# Designing a minibinder against a WYL domain

How does a small protein grip a surface that is both greasy and charged? The target is a WYL domain-containing protein from Thermoactinomycetaceae, and the site lies mostly on β-strands, where tyrosines and small aliphatic side chains sit among arginines and a lysine. A binder must cover the nonpolar patches while compensating the polar groups it takes away from water.

Target sequence: MVDIVLQQAVRKNEPVEIIYMDNRAGAITQRQIRIYRMTAETVKAYCYERQAVRTFRRDHILAAQRGERRRGSRQ

Starting binder, 94 residues: MKISKEEREEAEREFDRIVKKDPEEEGEQLKSLERNGKRVFVILEKESEKDEMLLAVLIGNGDEVVIVVQEFPSEEEAREEGIRQLVEFLRENQ

The two are predicted to dock like this:
Amino acid sequence: MVDIVLQQAVRKNEPVEIIYMDNRAGAITQRQIRIYRMTAETVKAYCYERQAVRTFRRDHILAAQRGERRRGSRQ
Amino acid sequence: MKISKEEREEAEREFDRIVKKDPEEEGEQLKSLERNGKRVFVILEKESEKDEMLLAVLIGNGDEVVIVVQEFPSEEEAREEGIRQLVEFLRENQ
């Protein structure tokens, strides 16, 4: 179900909230992102927390759900 | 839109400084152009097995991001559009 949520977020150009396993000692983080491209192995996105573009490994995305917009928290 | 030599040269320098081709490394910090609290990222992605280029331009200000993704038949055409968008950004955010 993670892939479906991610694909819908790309198609609709909407934020998605992910639970992500970082490389550092298996740290688990929650990130809000705007995806601009998905490949078979990666998700390439703007990360709101970092205010920067990042590459996320798809196999490290543990959960995904529709994110909230900064203006208007409903979608 | 007419672009002066000086405008083009500045945009070319910034493009070459910040453009990232095929970012794949987890956690890599990409370079950006920053003006007036906005950050611009420029990404070129090569389509697998094709000689087509994807240009992604992302402009974020902390709360919002505008993302424009376009496909081009060549890297040179993607580069020209990326430079054009940077000219517009620099004009709007001096």

Every structure and binding verdict here comes from computation rather than experiment. Each mutant is built on the running best, initially the starting binder, and compared with it. Residues belong to the binder unless labelled as the target's.

## 1. L58I and V65T

L58, on strand 3, packs against target Y36 and V53. V65, on strand 4, lies against target R34, Y46 and Y48, with a backbone hydrogen bond to that arginine. Set against the running best, this mutant is predicted to bind more weakly, and is dropped.

I58 adds contact with target Y46. T65 keeps the backbone bond and hydrogen-bonds to target Y48, but stops packing on target R34, while E64 loses its salt bridge to target R71. The new contacts apparently fail to repay those losses.

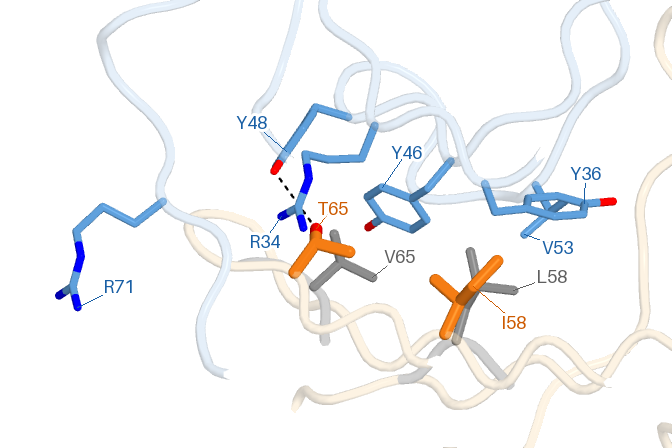
V65T and L58I near target R34, Y36, Y46, Y48 and V53, with old side chains gray, new ones orange and target residues blue. Each close-up shows one of several predicted models, with close polar atoms joined by dashes; only those that persist from model to model count as bonds in the text.

## 2. F41Y and K46Y

Both edits are on strand 2, where F41 rests on target A52 and V53, and K46 only grazes target R37. The mutant's predicted affinity sinks far below that of the running best.

No reliable complex is predicted. A hydroxyl at 41 may be costly to bury against nonpolar neighbours, though this pair cannot separate the edits.

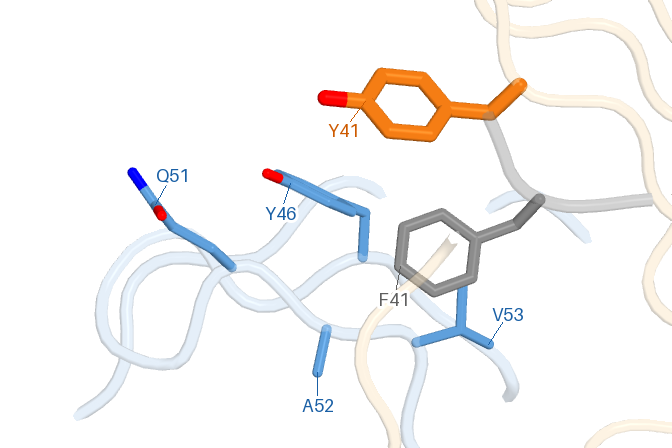
F41Y beside target Y46, Q51, A52 and V53.

## 3. R39Y

R39, on strand 2, hydrogen-bonds to the backbone of target Q51. R39Y is predicted to impair binding severely.

The binder no longer finds a convincing placement. A rigid ring plausibly cannot deliver a hydrogen-bond donor where arginine's flexible chain does.

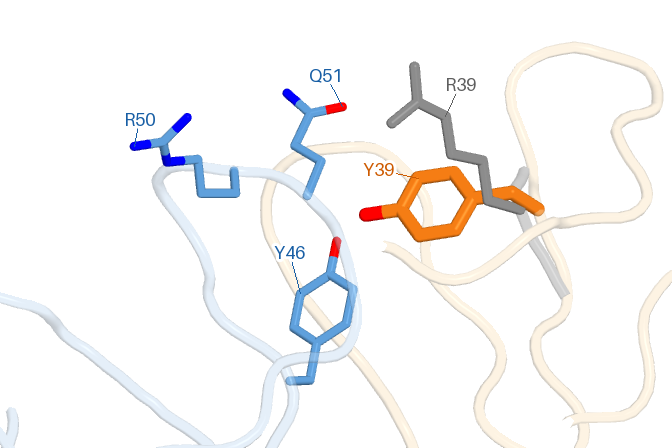
R39Y, overlaid on the earlier pose, near target Y46, R50 and Q51.

## 4. E26Y and L54D

Loop residue E26 hydrogen-bonds to target Y20 and N23 and packs on target Y20 and R57, though it sits near the like charge of target D22. L54, on strand 3, leans on target R37. With these edits, the binder is expected to bind less tightly.

Y26 packs on target T42, T55, F56 and R57, and D54 forms a salt bridge with target R37. Q29 and L30 also gain contacts. Losing the glutamate's hydrogen bonds, or the leucine's nonpolar cover, may outweigh all of this.

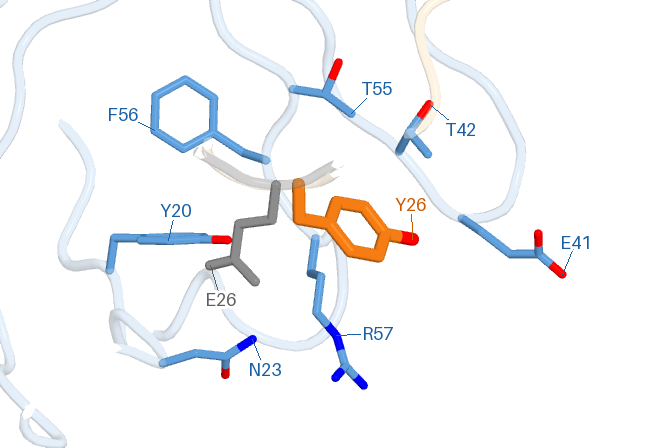
E26Y among target Y20, N23, T42, T55, F56 and R57.

## 5. E45F and G62R

E45, on strand 2, hydrogen-bonds to target Y36 and forms salt bridges with target R37 and K44. Loop residue G62 brushes target Y46, Y48 and Q51. Relative to the running best, this is predicted to be a much poorer binder.

Its position on the target is uncertain. Phenylalanine cannot replace the carboxylate's bonds, and arginine brings bulk and positive charge to a basic surface, so either could be responsible.

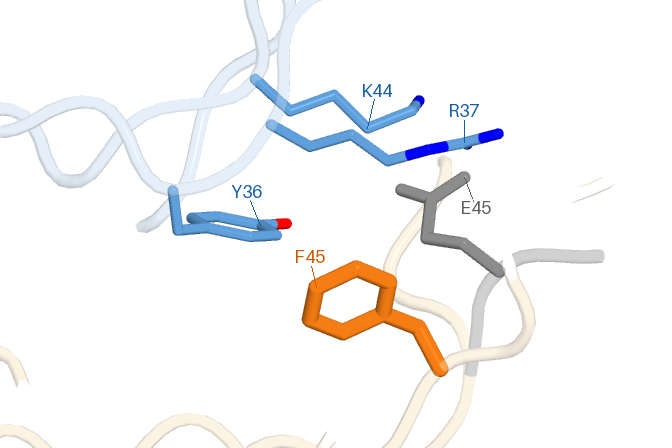
E45F beside target Y36, R37 and K44.

## 6. F41Q and E47Q

F41 covers target A52 and V53, while E47, further along strand 2, pairs with target R37. In the comparison with the running best, predicted binding comes out far weaker.

No dependable arrangement emerges. The likely cost is a polar amide on a nonpolar patch, a lost salt bridge, or both.

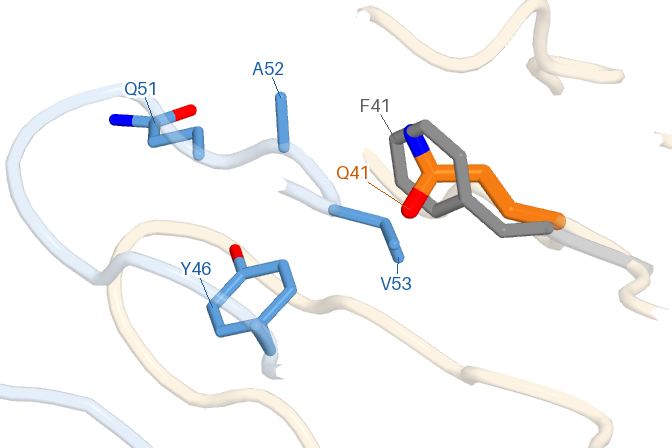
F41Q, overlaid on the earlier pose, near target Y46, Q51, A52 and V53.

## 7. I43W and G62Y

I43, on strand 2, fits against target Y36 and V53, and G62 makes only glancing contact. Computed affinity falls well below that of the running best.

The model cannot place this mutant with confidence. Both edits add large rings, so crowding is a reasonable guess.

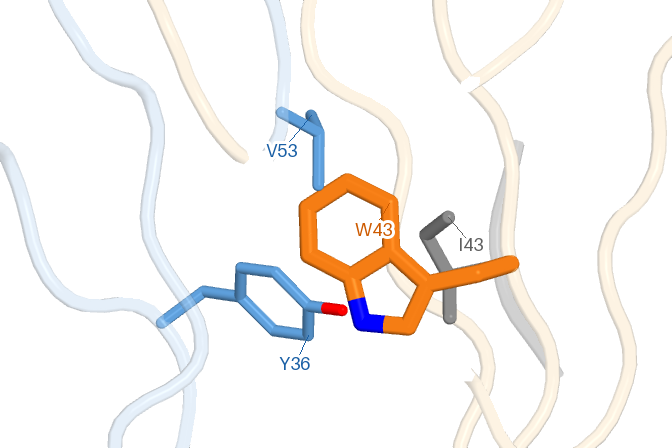
I43W, overlaid on the earlier pose, beside target Y36 and V53.

## 8. E26N and F41S

These edits replace E26, which hydrogen-bonds to target Y20 and N23, and F41, the ring over target A52 and V53. Together they are predicted to impair binding greatly.

Again there is no trustworthy complex. Asparagine shortens the reach at 26, and serine would leave the nonpolar patch poorly covered. Every mutant that replaces F41 has fared badly, though each carries a second edit.

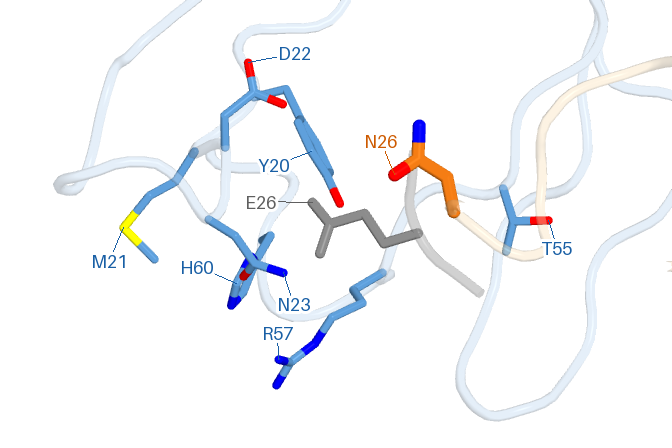
E26N, overlaid on the earlier pose, near target Y20, D22, N23, R57 and H60.

## 9. E24K

E24 sits in a loop and scarcely reaches target T55. With E24K, the binder is expected to bind more tightly, and this becomes the running best.

K24 is just as peripheral, so contacts do not explain the gain. Lysine might ease repulsion within this acidic binder loop.

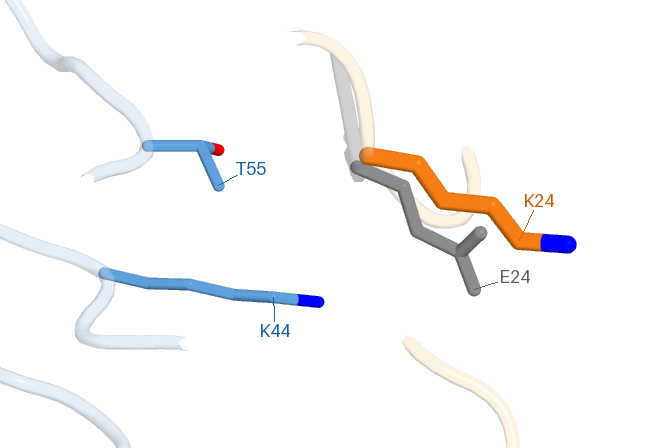
E24K near target K44 and T55.

## 10. I67Q and V69W

On strand 4, I67 packs against target R34, and V69 just skims target Y36. Relative to the running best, these edits make a far poorer binder in the prediction.

No clear binding geometry results. Glutamine may suit the hydrocarbon part of the arginine less well than isoleucine, or tryptophan may not fit.

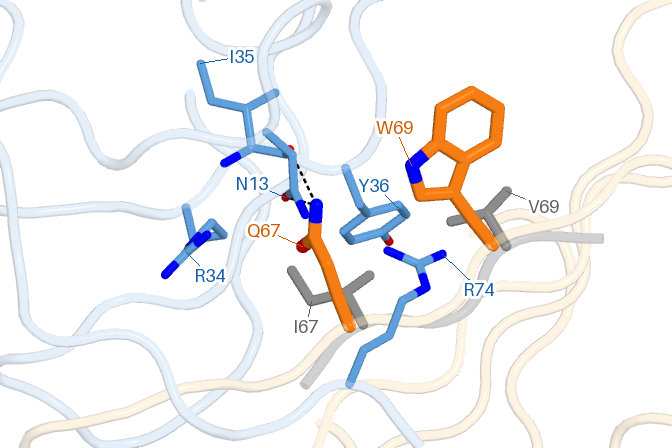
I67Q and V69W near target R34, I35 and Y36.

## 11. L30V

Loop residue L30 packs on target V53. Side by side, the mutant and the running best are predicted to bind about equally, so leucine stays.

V30 keeps that contact, and F41 picks up target Y46. Either aliphatic side chain seems sufficient here.

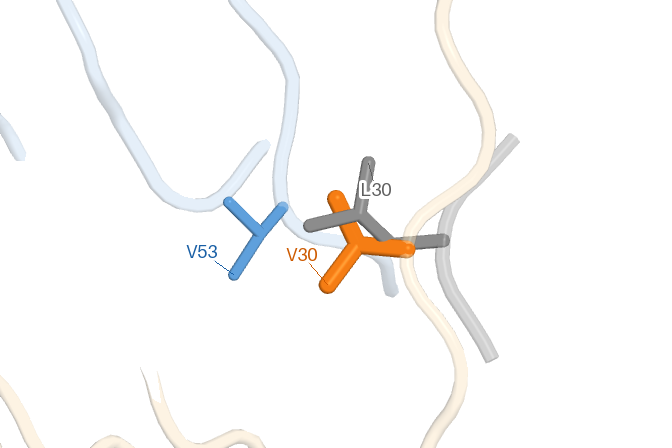
L30V beside target V53.

## 12. L58V and D63E

L58 contacts target Y36 and V53, and in the running best loop residue D63 has a backbone hydrogen bond to target R70. The mutant's modelled affinity rises above that of the running best, and both edits are carried forward.

V58 trades target Y36 for target Y46, while E63 retains only faint contacts. G62 gains a backbone hydrogen bond to target Y46, and I67 reaches target Y36. I58 also touched target Y46 in a design predicted to be weaker, so that contact is no guarantee. The smaller valine may let the sheet settle closer, but neither edit is tested alone.

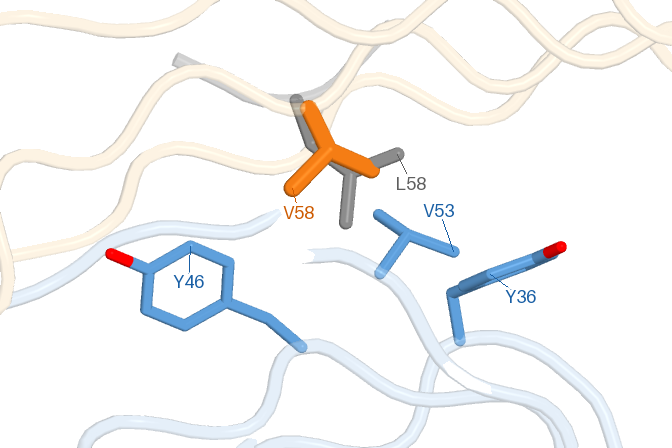
L58V among target Y36, Y46 and V53.

## 13. Q29D and N61D

Both positions are in loops: Q29 has no lasting target contact, and N61 lightly touches target Y46 and Q51. This pair is predicted to improve binding, and the mutant becomes the new running best.

D29 packs on target R50 and A52 and forms salt bridges with target R50 and R54. Nearby, G27 gains a backbone hydrogen bond to target R54, L30 pairs backbone to backbone with target V53, and F41 reaches target Y46. The aspartate plausibly anchors its loop, although D61, still at the fringe, could contribute through its charge.

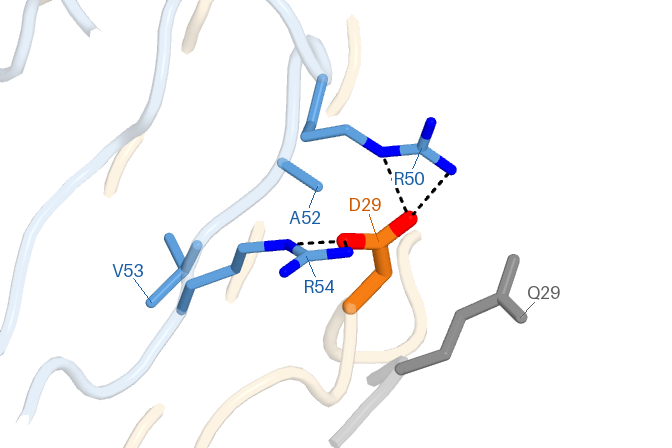
Q29D near target R50, A52, V53 and R54.

## 14. E6K and E28V

E6, in helix 1, makes no persistent contact, and loop residue E28 only brushes target V53 and R54. With these edits, the binder is expected to bind far less tightly.

The predicted complex is unreliable, and the old contacts do not explain why. Lost negative charge or an altered loop shape are possibilities.

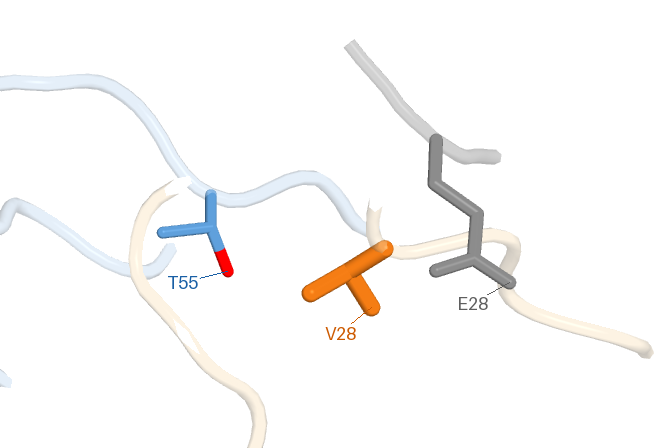
E28V, overlaid on the earlier pose, near target T55.

## 15. K46Y

K46, on strand 2, has only marginal contact with target R37. Relative to the running best, K46Y gives a roughly equivalent binder in the model, and is not kept.

The binder's new tyrosine is equally marginal. This points to F41Y as the problem in mutant 2, although the background sequence has since changed.

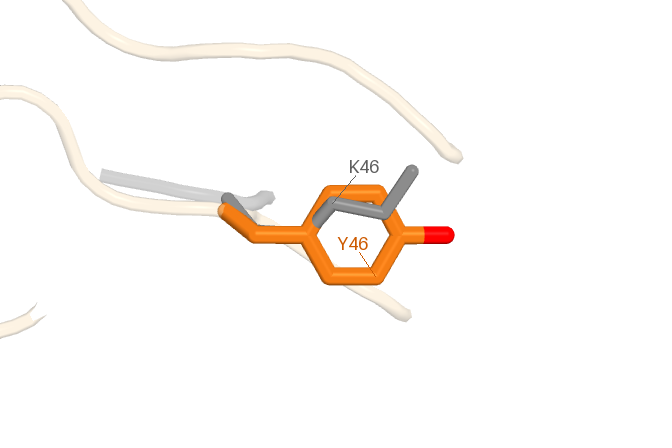
K46Y, with no target residue close enough to be drawn.

## 16. D29Q and D61Y

D29 forms salt bridges with target R50 and R54, while D61 sits loosely by target Y46 and Q51. Against the running best, predicted binding is much weaker.

Neither new side chain holds a steady contact. The backbone bonds of L30 and G62 disappear, as does F41's contact with target Y46. This fits an anchoring role for D29, but tyrosine at 61 may do harm of its own.

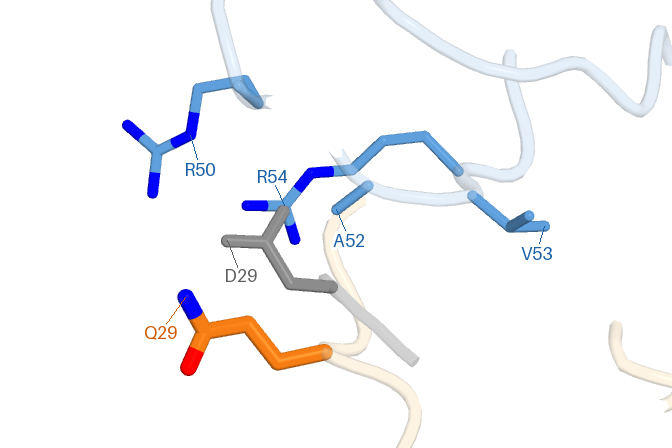
D29Q near target R50, A52, V53 and R54.

## 17. R39K

R39 donates a hydrogen bond to the backbone of target Q51. The R39K mutant's predicted affinity stays about level with that of the running best, so arginine remains.

K39 makes the same bond. Taken with R39Y, this suggests that the position needs a long, flexible, perhaps positively charged donor.

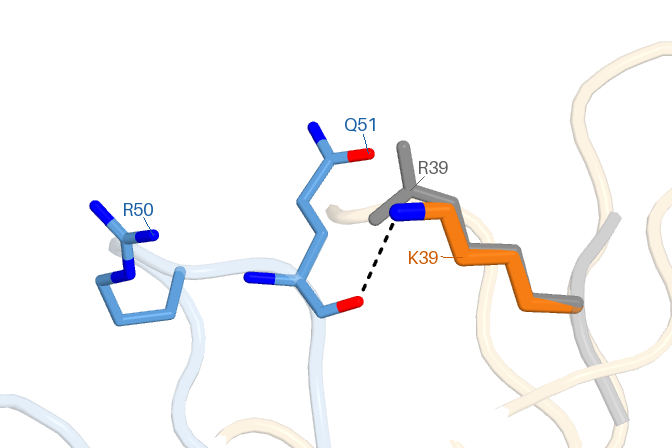
R39K beside target R50 and Q51.

## What the target wants

The best design overall is mutant 13, which carries E24K, Q29D, L58V, N61D and D63E. Its interface is modelled with confidence, and it is predicted to bind far better than the start.

Final sequence: MKISKEEREEAEREFDRIVKKDPKEEGEDLKSLERNGKRVFVILEKESEKDEMLLAVVIGDGEEVVIVVQEFPSEEEAREEGIRQLVEFLRENQ

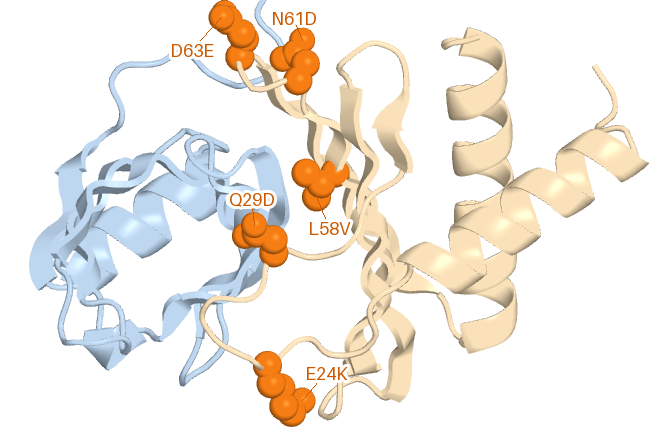
The final complex, with the target pale blue, the binder pale orange and side chains that differ from the start as orange spheres.

The predictions favor a closely fitted nonpolar centre over target Y36, Y46, A52 and V53: phenylalanine at 41, isoleucine at 43, valine at 58, and leucine or valine at 30. Aliphatic V65 and I67 extend this cover to target R34.

Around that centre, they favor carboxylates with specific partners: D29 for target R50 and R54, E45 for target R37 and K44, E47 for target R37, and E26 for target Y20 and H60. Position 39 suits arginine or lysine. Backbone hydrogen bonds from P23, G27, L30, G62 and V65 complete the interface.

The predictions argue against a ring at 39 and, less firmly because those edits came in pairs, against polar replacements at 41, 65 and 67, bulk at 43, 62 and 69, and removing the paired carboxylates. Negative charge appears most useful where it meets a partner, since the design improves on giving up the peripheral E24.